# Side-chain substitutions in a minibinder against a MarR-type protein

The target is an HTH marR-type domain-containing protein from Pseudomonadota: MTKPARELRKTDFEQLSEFRYQMRRFERFSERAAQSEGITPLQYLLLLHIKGYPERDWATVGELAERLQAQHHGVVALVTRCEALGLVRRRPSDADRRQVEVHLQAAGERVLARLAELHRAELKSLRGAFQVPQIDY

The starting design is a minibinder of 69 residues: SEFREEARSLSENAESMPPSEALERLNRLYDIFLEEIDAADSAEENEEAASNALIFLEIFFYVMDLVLQ

Predicted structure:
């Protein structure tokens, strides 16, 4: 809010570099973890947003499109691929027949559980070595 | 849980707080995550702790993107 406008110093570039490095490091880790489970990063995010949808264990295609910041037709295709892999199942919404609910199948739950454990182990291994970069501004 | 309460609060308020405060709270969230891993004693608690790792990283990316704008 009150960040002063001043010339960037060497230490500012060191902080920006560290920010970008830590972001990319975790991004790469998550990509590799998804690949190890035989899914794409986007398929992983779909499963995550279904499991993590507030107040329930399913989400509609429209709700998932919002969470993914993606076009509806792209999410339909993504759900179709995940359904073919046995990770999710569609069903018509009881509340609004124009909406399609997407539910995790047992295999999708197991993939997410393994991915969660991989991420837990990675974040735990960084204990004492990792700190979120700080700024002066 | 303490992790989930802090994660929700940070994600809801990060845009309206000073960037330095958001980064401090993100560091505290990591510390809470580690504490809950250490304290987890049941299968349910271990599963929640593992889920929290996914939540932490999503909030980490969100806050870092805000700070870098």
């Amino acid at each position: 809010m009150t960040k002063p406008a001043r010339e960037l110093r060497k230490t500012d570039f060191e902080q920006l570099s560290e920010f970008r490095y830590q972001m990319r490091r975790f991004e790469r880790f998550s990509e590799r973890a998804a690949q190890s489970e035989g899914i794409t990063p986007l398929q992983y995010l779909l499963l995550l947003h279904i499991k993590g949808y507030p107040e329930r264990d399913w989400a509609t295609v429209g709700e998932l499109a919002e969470r993914l910041q993606a076009q509806h037709h792209g999410v339909v295709a993504l759900v179709t691929r995940c359904e073919a892999l046995g990770l999710v199942r569609r069903r018509p919404s009881d509340a609004d027949r124009r909406q399609v609910e997407v539910h995790l199948q047992a295999a999708g739950e197991r993939v997410l559980a393994r991915l969660a454990e991989l991420h837990r182990a990675e974040l735990k291994s960084l204990r004492g070595a990792f700190q979120v970069p700080q700024i002066d501004y | 849980s303490e992790f989930r309460e802090e994660a929700r609060s940070l994600s809801e308020n990060a845009e309206s707080m000073p960037p330095s405060e958001a980064l401090e709270r993100l560091n505290r969230l990591y510390d809470i995550f580690l504490e809950e891993i250490d304290a987890a004693d049941s299968a349910e608690e271990n599963e929640e702790a593992a889920s929290n790792a996914l939540i932490f990283l999503e909030i980490f990316f969100y806050v870092m993107d805000l700070v870098l704008q």

The site on the target combines helical segments (Leu16 to Ser30, Tyr44 to Leu48 and Leu112 to Leu126) with a loop running from Arg127 to Tyr137. The binder's helix 2 lies against this loop and the helix preceding it, while its helix 3 crosses the helical segments. All structures and effects on binding described here are computed predictions, not laboratory measurements.

Each trial makes one substitution in the binder and is compared with the baseline, the best design up to that point.

1. What does Asn27Ile, in helix 2, do to the starting design? Computed binding goes down sharply. Asn27 rests against target Val132 and forms a hydrogen bond with its backbone. Isoleucine keeps the packing, but its side chain cannot make the bond, and binder Leu23 and Leu26 also lose contacts with the target loop. The amide probably helps hold that loop against the binder.

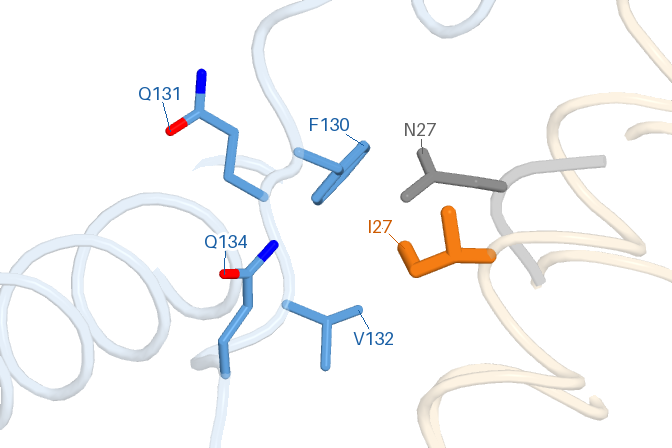
Asn27Ile is shown near target Phe130, Gln131, Val132 and Gln134, with the old side chain gray, the new one orange and the target's residues blue. Only one of the repeated predictions is pictured each time, with dashes for its possible hydrogen bonds; the text counts only contacts that most of the models share.

2. How does Phe61His, in helix 3, fare? It comes out far behind in the prediction. Phenylalanine lies against target Met23, Phe26 and Glu27, and of these histidine reaches only Met23. Although both side chains are aromatic, the smaller, more polar histidine ring seems a poor match for this largely hydrophobic patch.

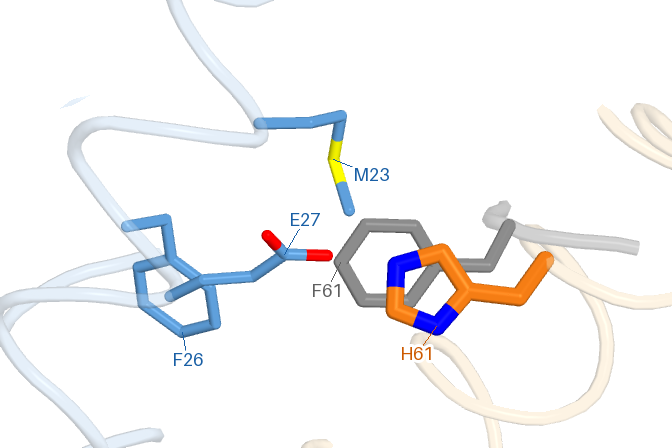
Phe61His is shown with target Met23, Phe26 and Glu27.

3. What follows from Ala49Trp, in helix 3? The calculation strongly disfavors it. Alanine only grazes target Arg120, and with tryptophan the binder can no longer be placed reliably on the target. There are no new contacts to interpret, but a plausible reading is that the bulky indole has no room here.

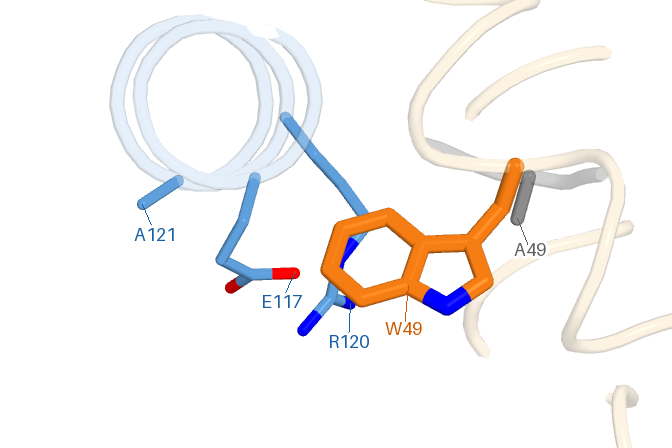
Ala49Trp is overlaid on the earlier design's pose, near target Glu117, Arg120 and Ala121.

4. Does Leu68Glu, near the binder's C terminus, help or hurt? It is predicted to impair binding severely. Leucine sits against target Phe19 and Arg20, whereas the glutamate variant has no well-defined position on the target. An acid could in principle pair with that arginine, but nonpolar cover for the phenylalanine ring appears to matter more.

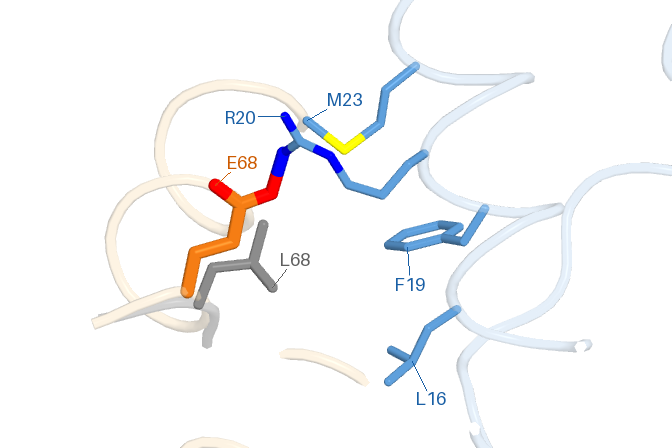
Leu68Glu appears beside target Leu16, Phe19, Arg20 and Met23.

5. What is the effect of Met64Leu, in helix 3? The modelled interaction gets much weaker. Methionine fits among target Phe19, Met23 and Pro133, and with leucine the arrangement of the complex becomes uncertain. Both residues are hydrophobic, so shape is the likelier cause: the shorter, branched leucine may not reach where the flexible methionine does.

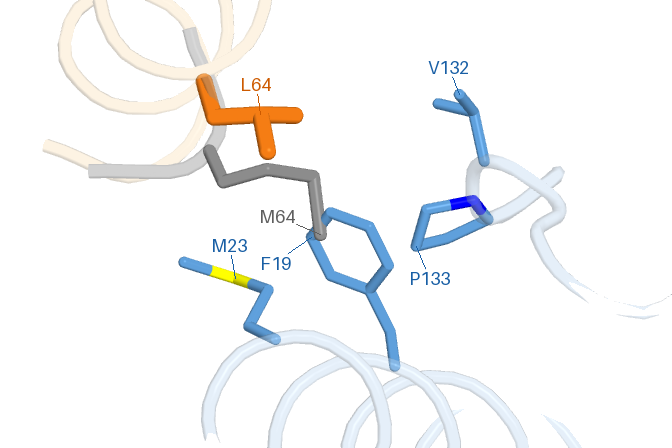
Met64Leu is drawn with target Phe19, Met23, Val132 and Pro133.

6. At the same position, how does Met64Glu compare with the baseline? Computed binding falls steeply. Methionine's contacts with target Phe19, Met23 and Pro133 give way to a complex too uncertain to read. A carboxylate among these nonpolar residues would presumably have to shed its water with little to gain in return.

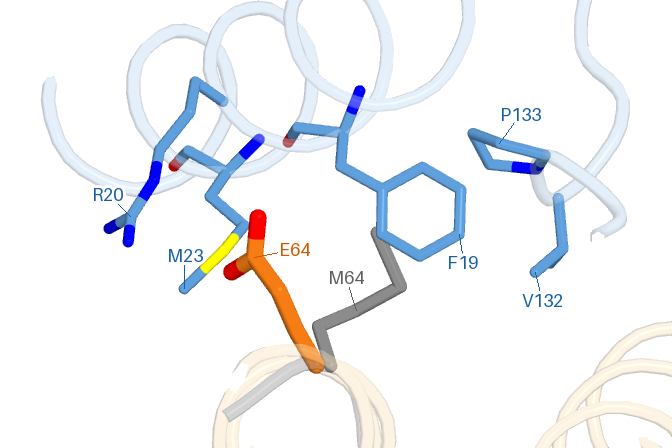
Met64Glu is laid onto the earlier design's pose, among target Phe19, Arg20, Met23, Val132 and Pro133.

7. What happens with Leu54Lys, midway along helix 3? This variant is heavily disfavored by the calculation. Leucine nestles among target Tyr44, Leu48, Ala116 and His119, bridging separate helical segments. The lysine variant yields no trustworthy binding geometry, probably because a charged amine is costly to bury in this mostly nonpolar pocket.

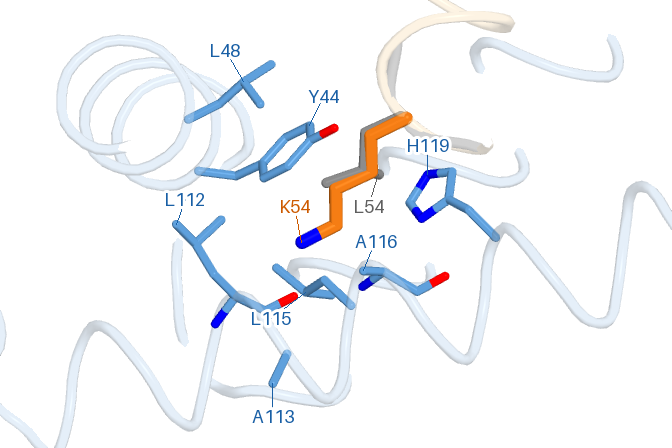
Leu54Lys is superimposed on the earlier design's pose, with target residues including Tyr44, Leu48, Ala116 and His119.

8. How does Asn27Gln, in helix 2, turn out? It is predicted to improve binding and becomes the baseline. Like asparagine, glutamine touches target Val132 and hydrogen bonds to its backbone. Nearby, the backbone of binder Leu23 gains a hydrogen bond to target Gln134. The extra methylene may let the loop settle more comfortably while preserving the amide that isoleucine lacks.

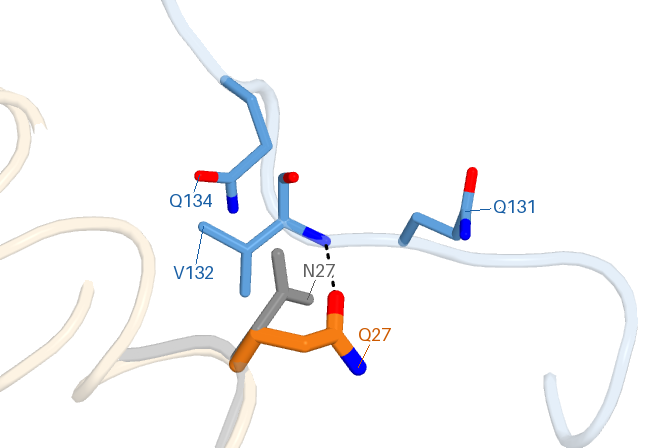
Asn27Gln is shown next to target Gln131, Val132 and Gln134.

9. With Gln27 in the binder, what does Met64Tyr do? The modelled interaction gets stronger, and the substitution is carried forward. Tyrosine retains methionine's contacts with target Phe19, Met23 and Pro133, and adds packing and a hydrogen bond with target Gln22. Binder Gln27 and Tyr30 gain bonds to the target backbone at Phe130 and Leu126 respectively, although binder Leu23 loses its hold on target Gln134. Set beside leucine and glutamate, this suggests that the position suits a long, largely nonpolar side chain.

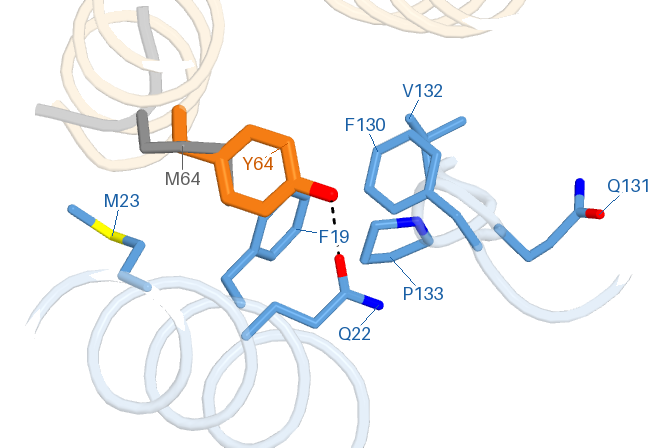
Met64Tyr appears with target residues including Phe19, Gln22, Met23 and Pro133.

10. Where does Phe60Val, in helix 3, leave the design? It lands far behind the baseline in the prediction. The phenyl ring spans target Gln22, Met23, Phe26 and Phe130, linking a helix to the loop, while valine touches only Met23. The smaller side chain likely leaves a gap in the middle of the interface.

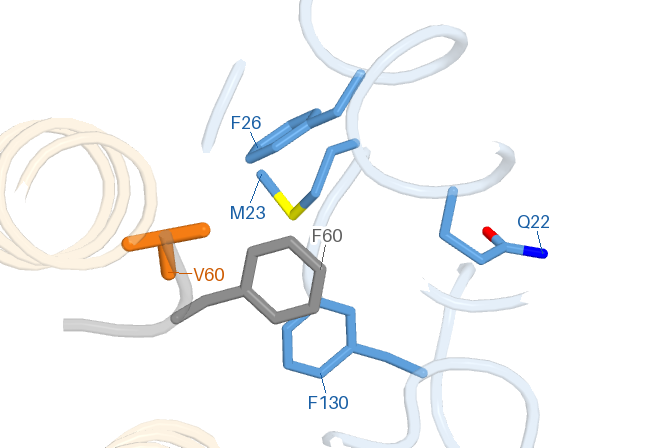
Phe60Val is drawn among target Gln22, Met23, Phe26 and Phe130.

11. What comes of Gln27Tyr, in helix 2? Computed binding drops a long way. Tyrosine spreads along the target loop from Phe130 to Pro133, but gives up glutamine's hydrogen bonds to the backbone of target Phe130 and Val132. As with isoleucine, packing apparently cannot stand in for polar contact with the loop's main chain.

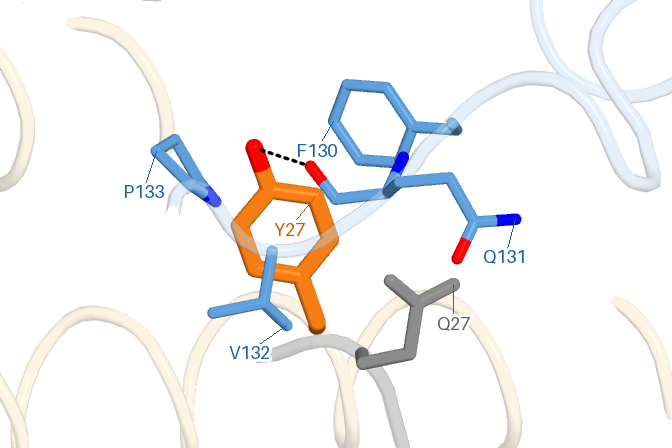
Gln27Tyr is shown alongside target Phe130, Gln131, Val132 and Pro133.

12. How does the calculation treat Phe61Pro, in helix 3? It disfavors the substitution by a wide margin. Phenylalanine's packing against target Met23, Phe26 and Glu27 dwindles to a glancing contact with Met23. Proline also lacks the backbone NH that a helix uses for hydrogen bonding and may distort helix 3, though the histidine result suggests that losing the phenyl ring is damaging enough.

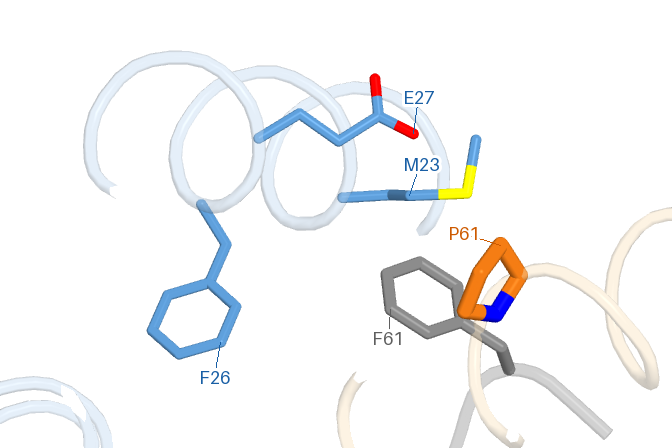
Phe61Pro appears near target Met23, Phe26 and Glu27.

13. Which way does Phe33Val, in helix 2, move the prediction? The modelled interaction becomes far weaker. Phenylalanine leans on target Arg120 and Leu123, and the valine variant cannot be positioned with any certainty. Valine may be too short to reach these residues, and its branching close to the backbone is generally less suited to a helix.

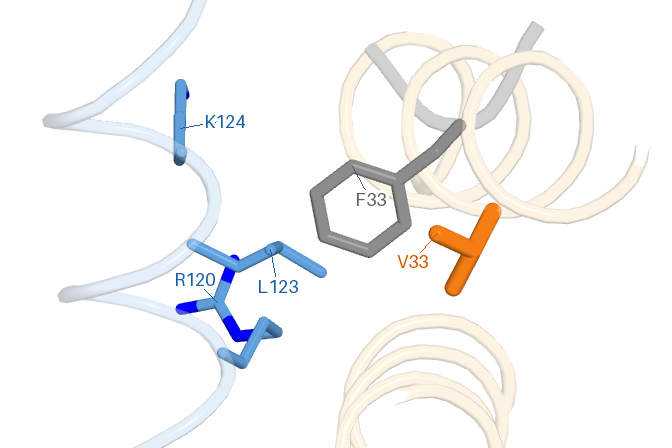
Phe33Val is shown with target Arg120, Leu123 and Lys124.

14. What is the result of Tyr30Trp, in helix 2? It is predicted to impair binding greatly. Both rings contact target Leu123, Leu126 and Phe130, but only tyrosine hydrogen bonds to the target backbone, at Leu123, Leu126 and Arg127. Binder Gln27 also loses its bond to target Phe130. The tyrosine hydroxyl seems to be the key feature, engaging backbone groups exposed where the target helix ends.

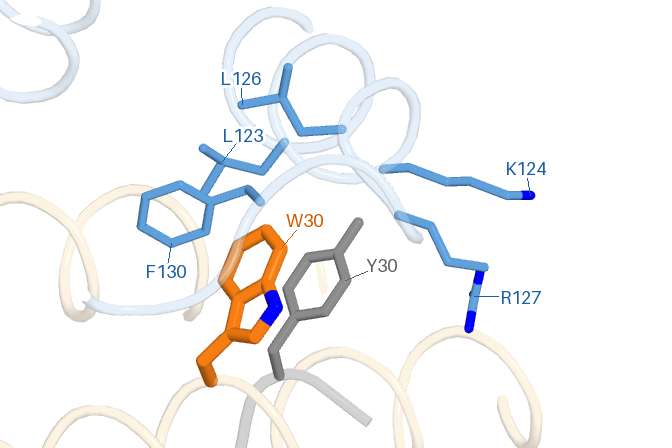
Tyr30Trp is drawn with target Leu123, Lys124, Leu126, Arg127 and Phe130.

15. How does Ile37Asp, in helix 2, fare? Computed binding goes up, making this the new baseline. Isoleucine simply lies against target Arg120 and Lys124, whereas aspartate forms salt bridges with them and still packs against the lysine. The backbone of binder Asn46 also gains a hydrogen bond to target Arg120. Charge pairing with this basic patch probably explains the gain, which comes even though binder Tyr64 loses its bond to target Gln22.

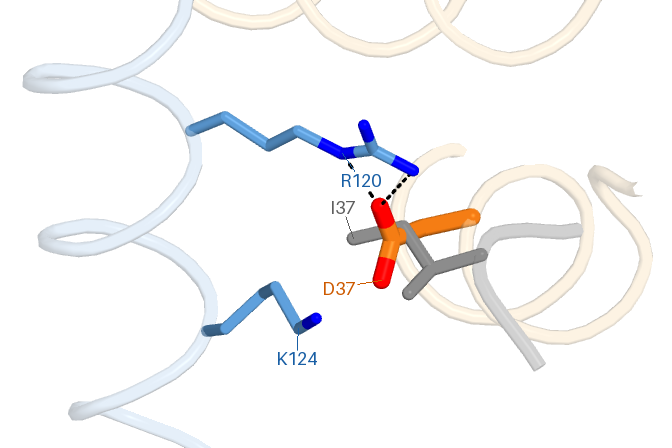
Ile37Asp appears beside target Arg120 and Lys124.

16. With Asp37 in the binder, what does Leu34Trp do one turn away? The variant comes out far behind in the prediction. Leucine touches target Arg127, and tryptophan extends this contact to target Leu123 and Lys124. Meanwhile binder Gln27 loses its packing and hydrogen bond with target Phe130, and binder Leu23 parts from target Pro133. The large ring may gain local contact at the price of shifting the loop.

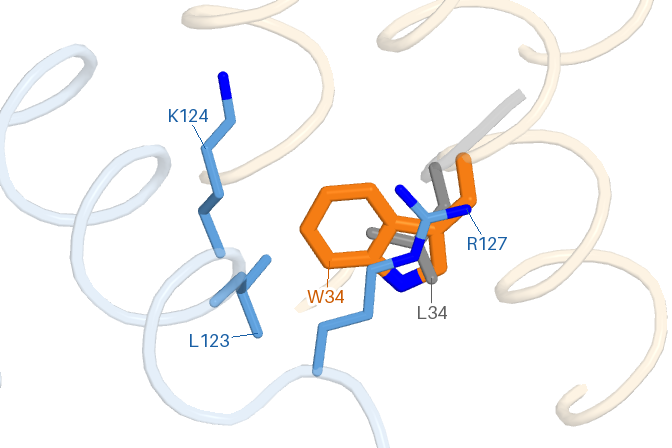
Leu34Trp is shown near target Leu123, Lys124 and Arg127.

17. What does Gln27Tyr do on the present baseline? It is again strongly disfavored by the calculation. This time tyrosine hydrogen bonds to target Gln22 while lying along target Phe130, Gln131 and Val132, but glutamine's bonds to the loop backbone are still lost. A hydrogen bond to a different partner does not appear to compensate.

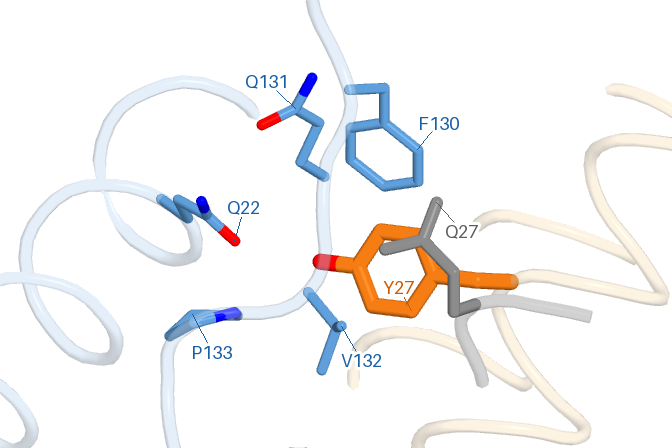
Gln27Tyr is drawn with target Gln22, Phe130, Gln131, Val132 and Pro133.

18. How does Leu23Phe, in helix 2, compare with the baseline? The modelled interaction gets weaker, so leucine stays. Phenylalanine keeps the contacts with target Phe19 and Val132 and trades target Pro133 for Ile135, while binder Phe56 loses touch with target Phe26. These modest shifts do not clearly explain the decline.

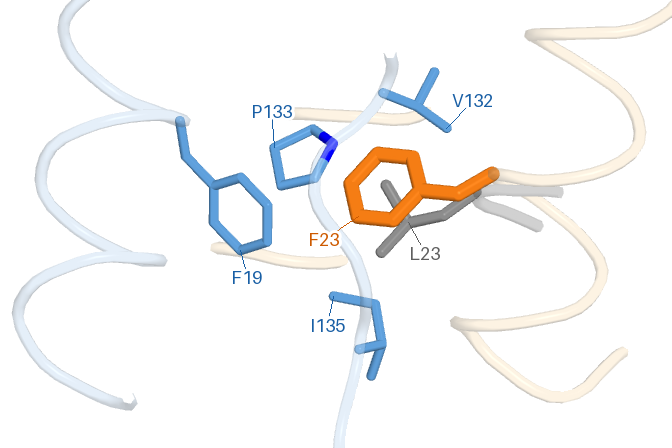
Leu23Phe appears among target Phe19, Val132, Pro133 and Ile135.

The best design overall carries Asn27Gln/Ile37Asp/Met64Tyr and comes out far ahead of the starting design in the prediction: SEFREEARSLSENAESMPPSEALERLQRLYDIFLEEDDAADSAEENEEAASNALIFLEIFFYVYDLVLQ

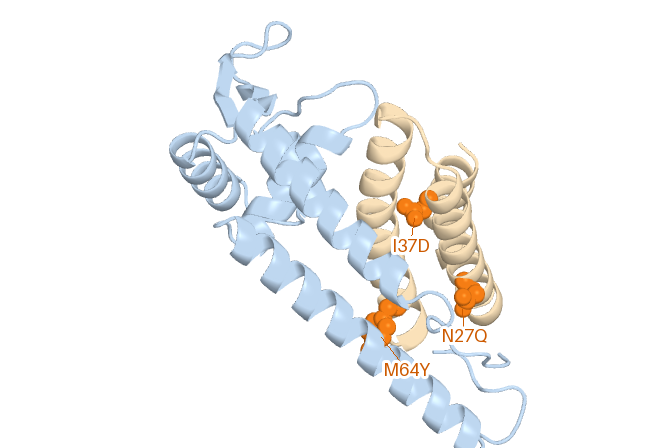
The whole final complex is shown with the target pale blue, the binder pale orange and the binder's Gln27, Asp37 and Tyr64 side chains as orange spheres.

Against this target, the predictions favor a binder with a closely fitted hydrophobic face on helix 3. Binder Leu54 sits by target Tyr44 and Leu48, binder Phe60 and Phe61 cover target Met23 and Phe26, and binder Tyr64 and Leu68 meet target Phe19. Positions 60 and 61 do best with their phenyl rings. Position 64 seems to need reach, with tyrosine ahead of methionine and leucine far behind, even though the final design lacks the hydrogen bond between that tyrosine and target Gln22.

On helix 2, the predictions favor well-placed polar groups: an amide at 27, preferably glutamine, for the backbone of the target loop, tyrosine at 30 for the backbone at the end of the adjoining helix, and aspartate at 37 for target Arg120 and Lys124. Binder Leu23, Phe33 and Leu34 supply the packing around them.

The calculations argue against glutamate at binder positions 64 and 68, lysine at 54, smaller replacements for the rings at 33, 60 and 61, and added aromatic bulk at 23, 34 and 49. They also disfavor giving up the hydrogen bonds that positions 27 and 30 make to the target backbone, even when the replacement packs just as widely.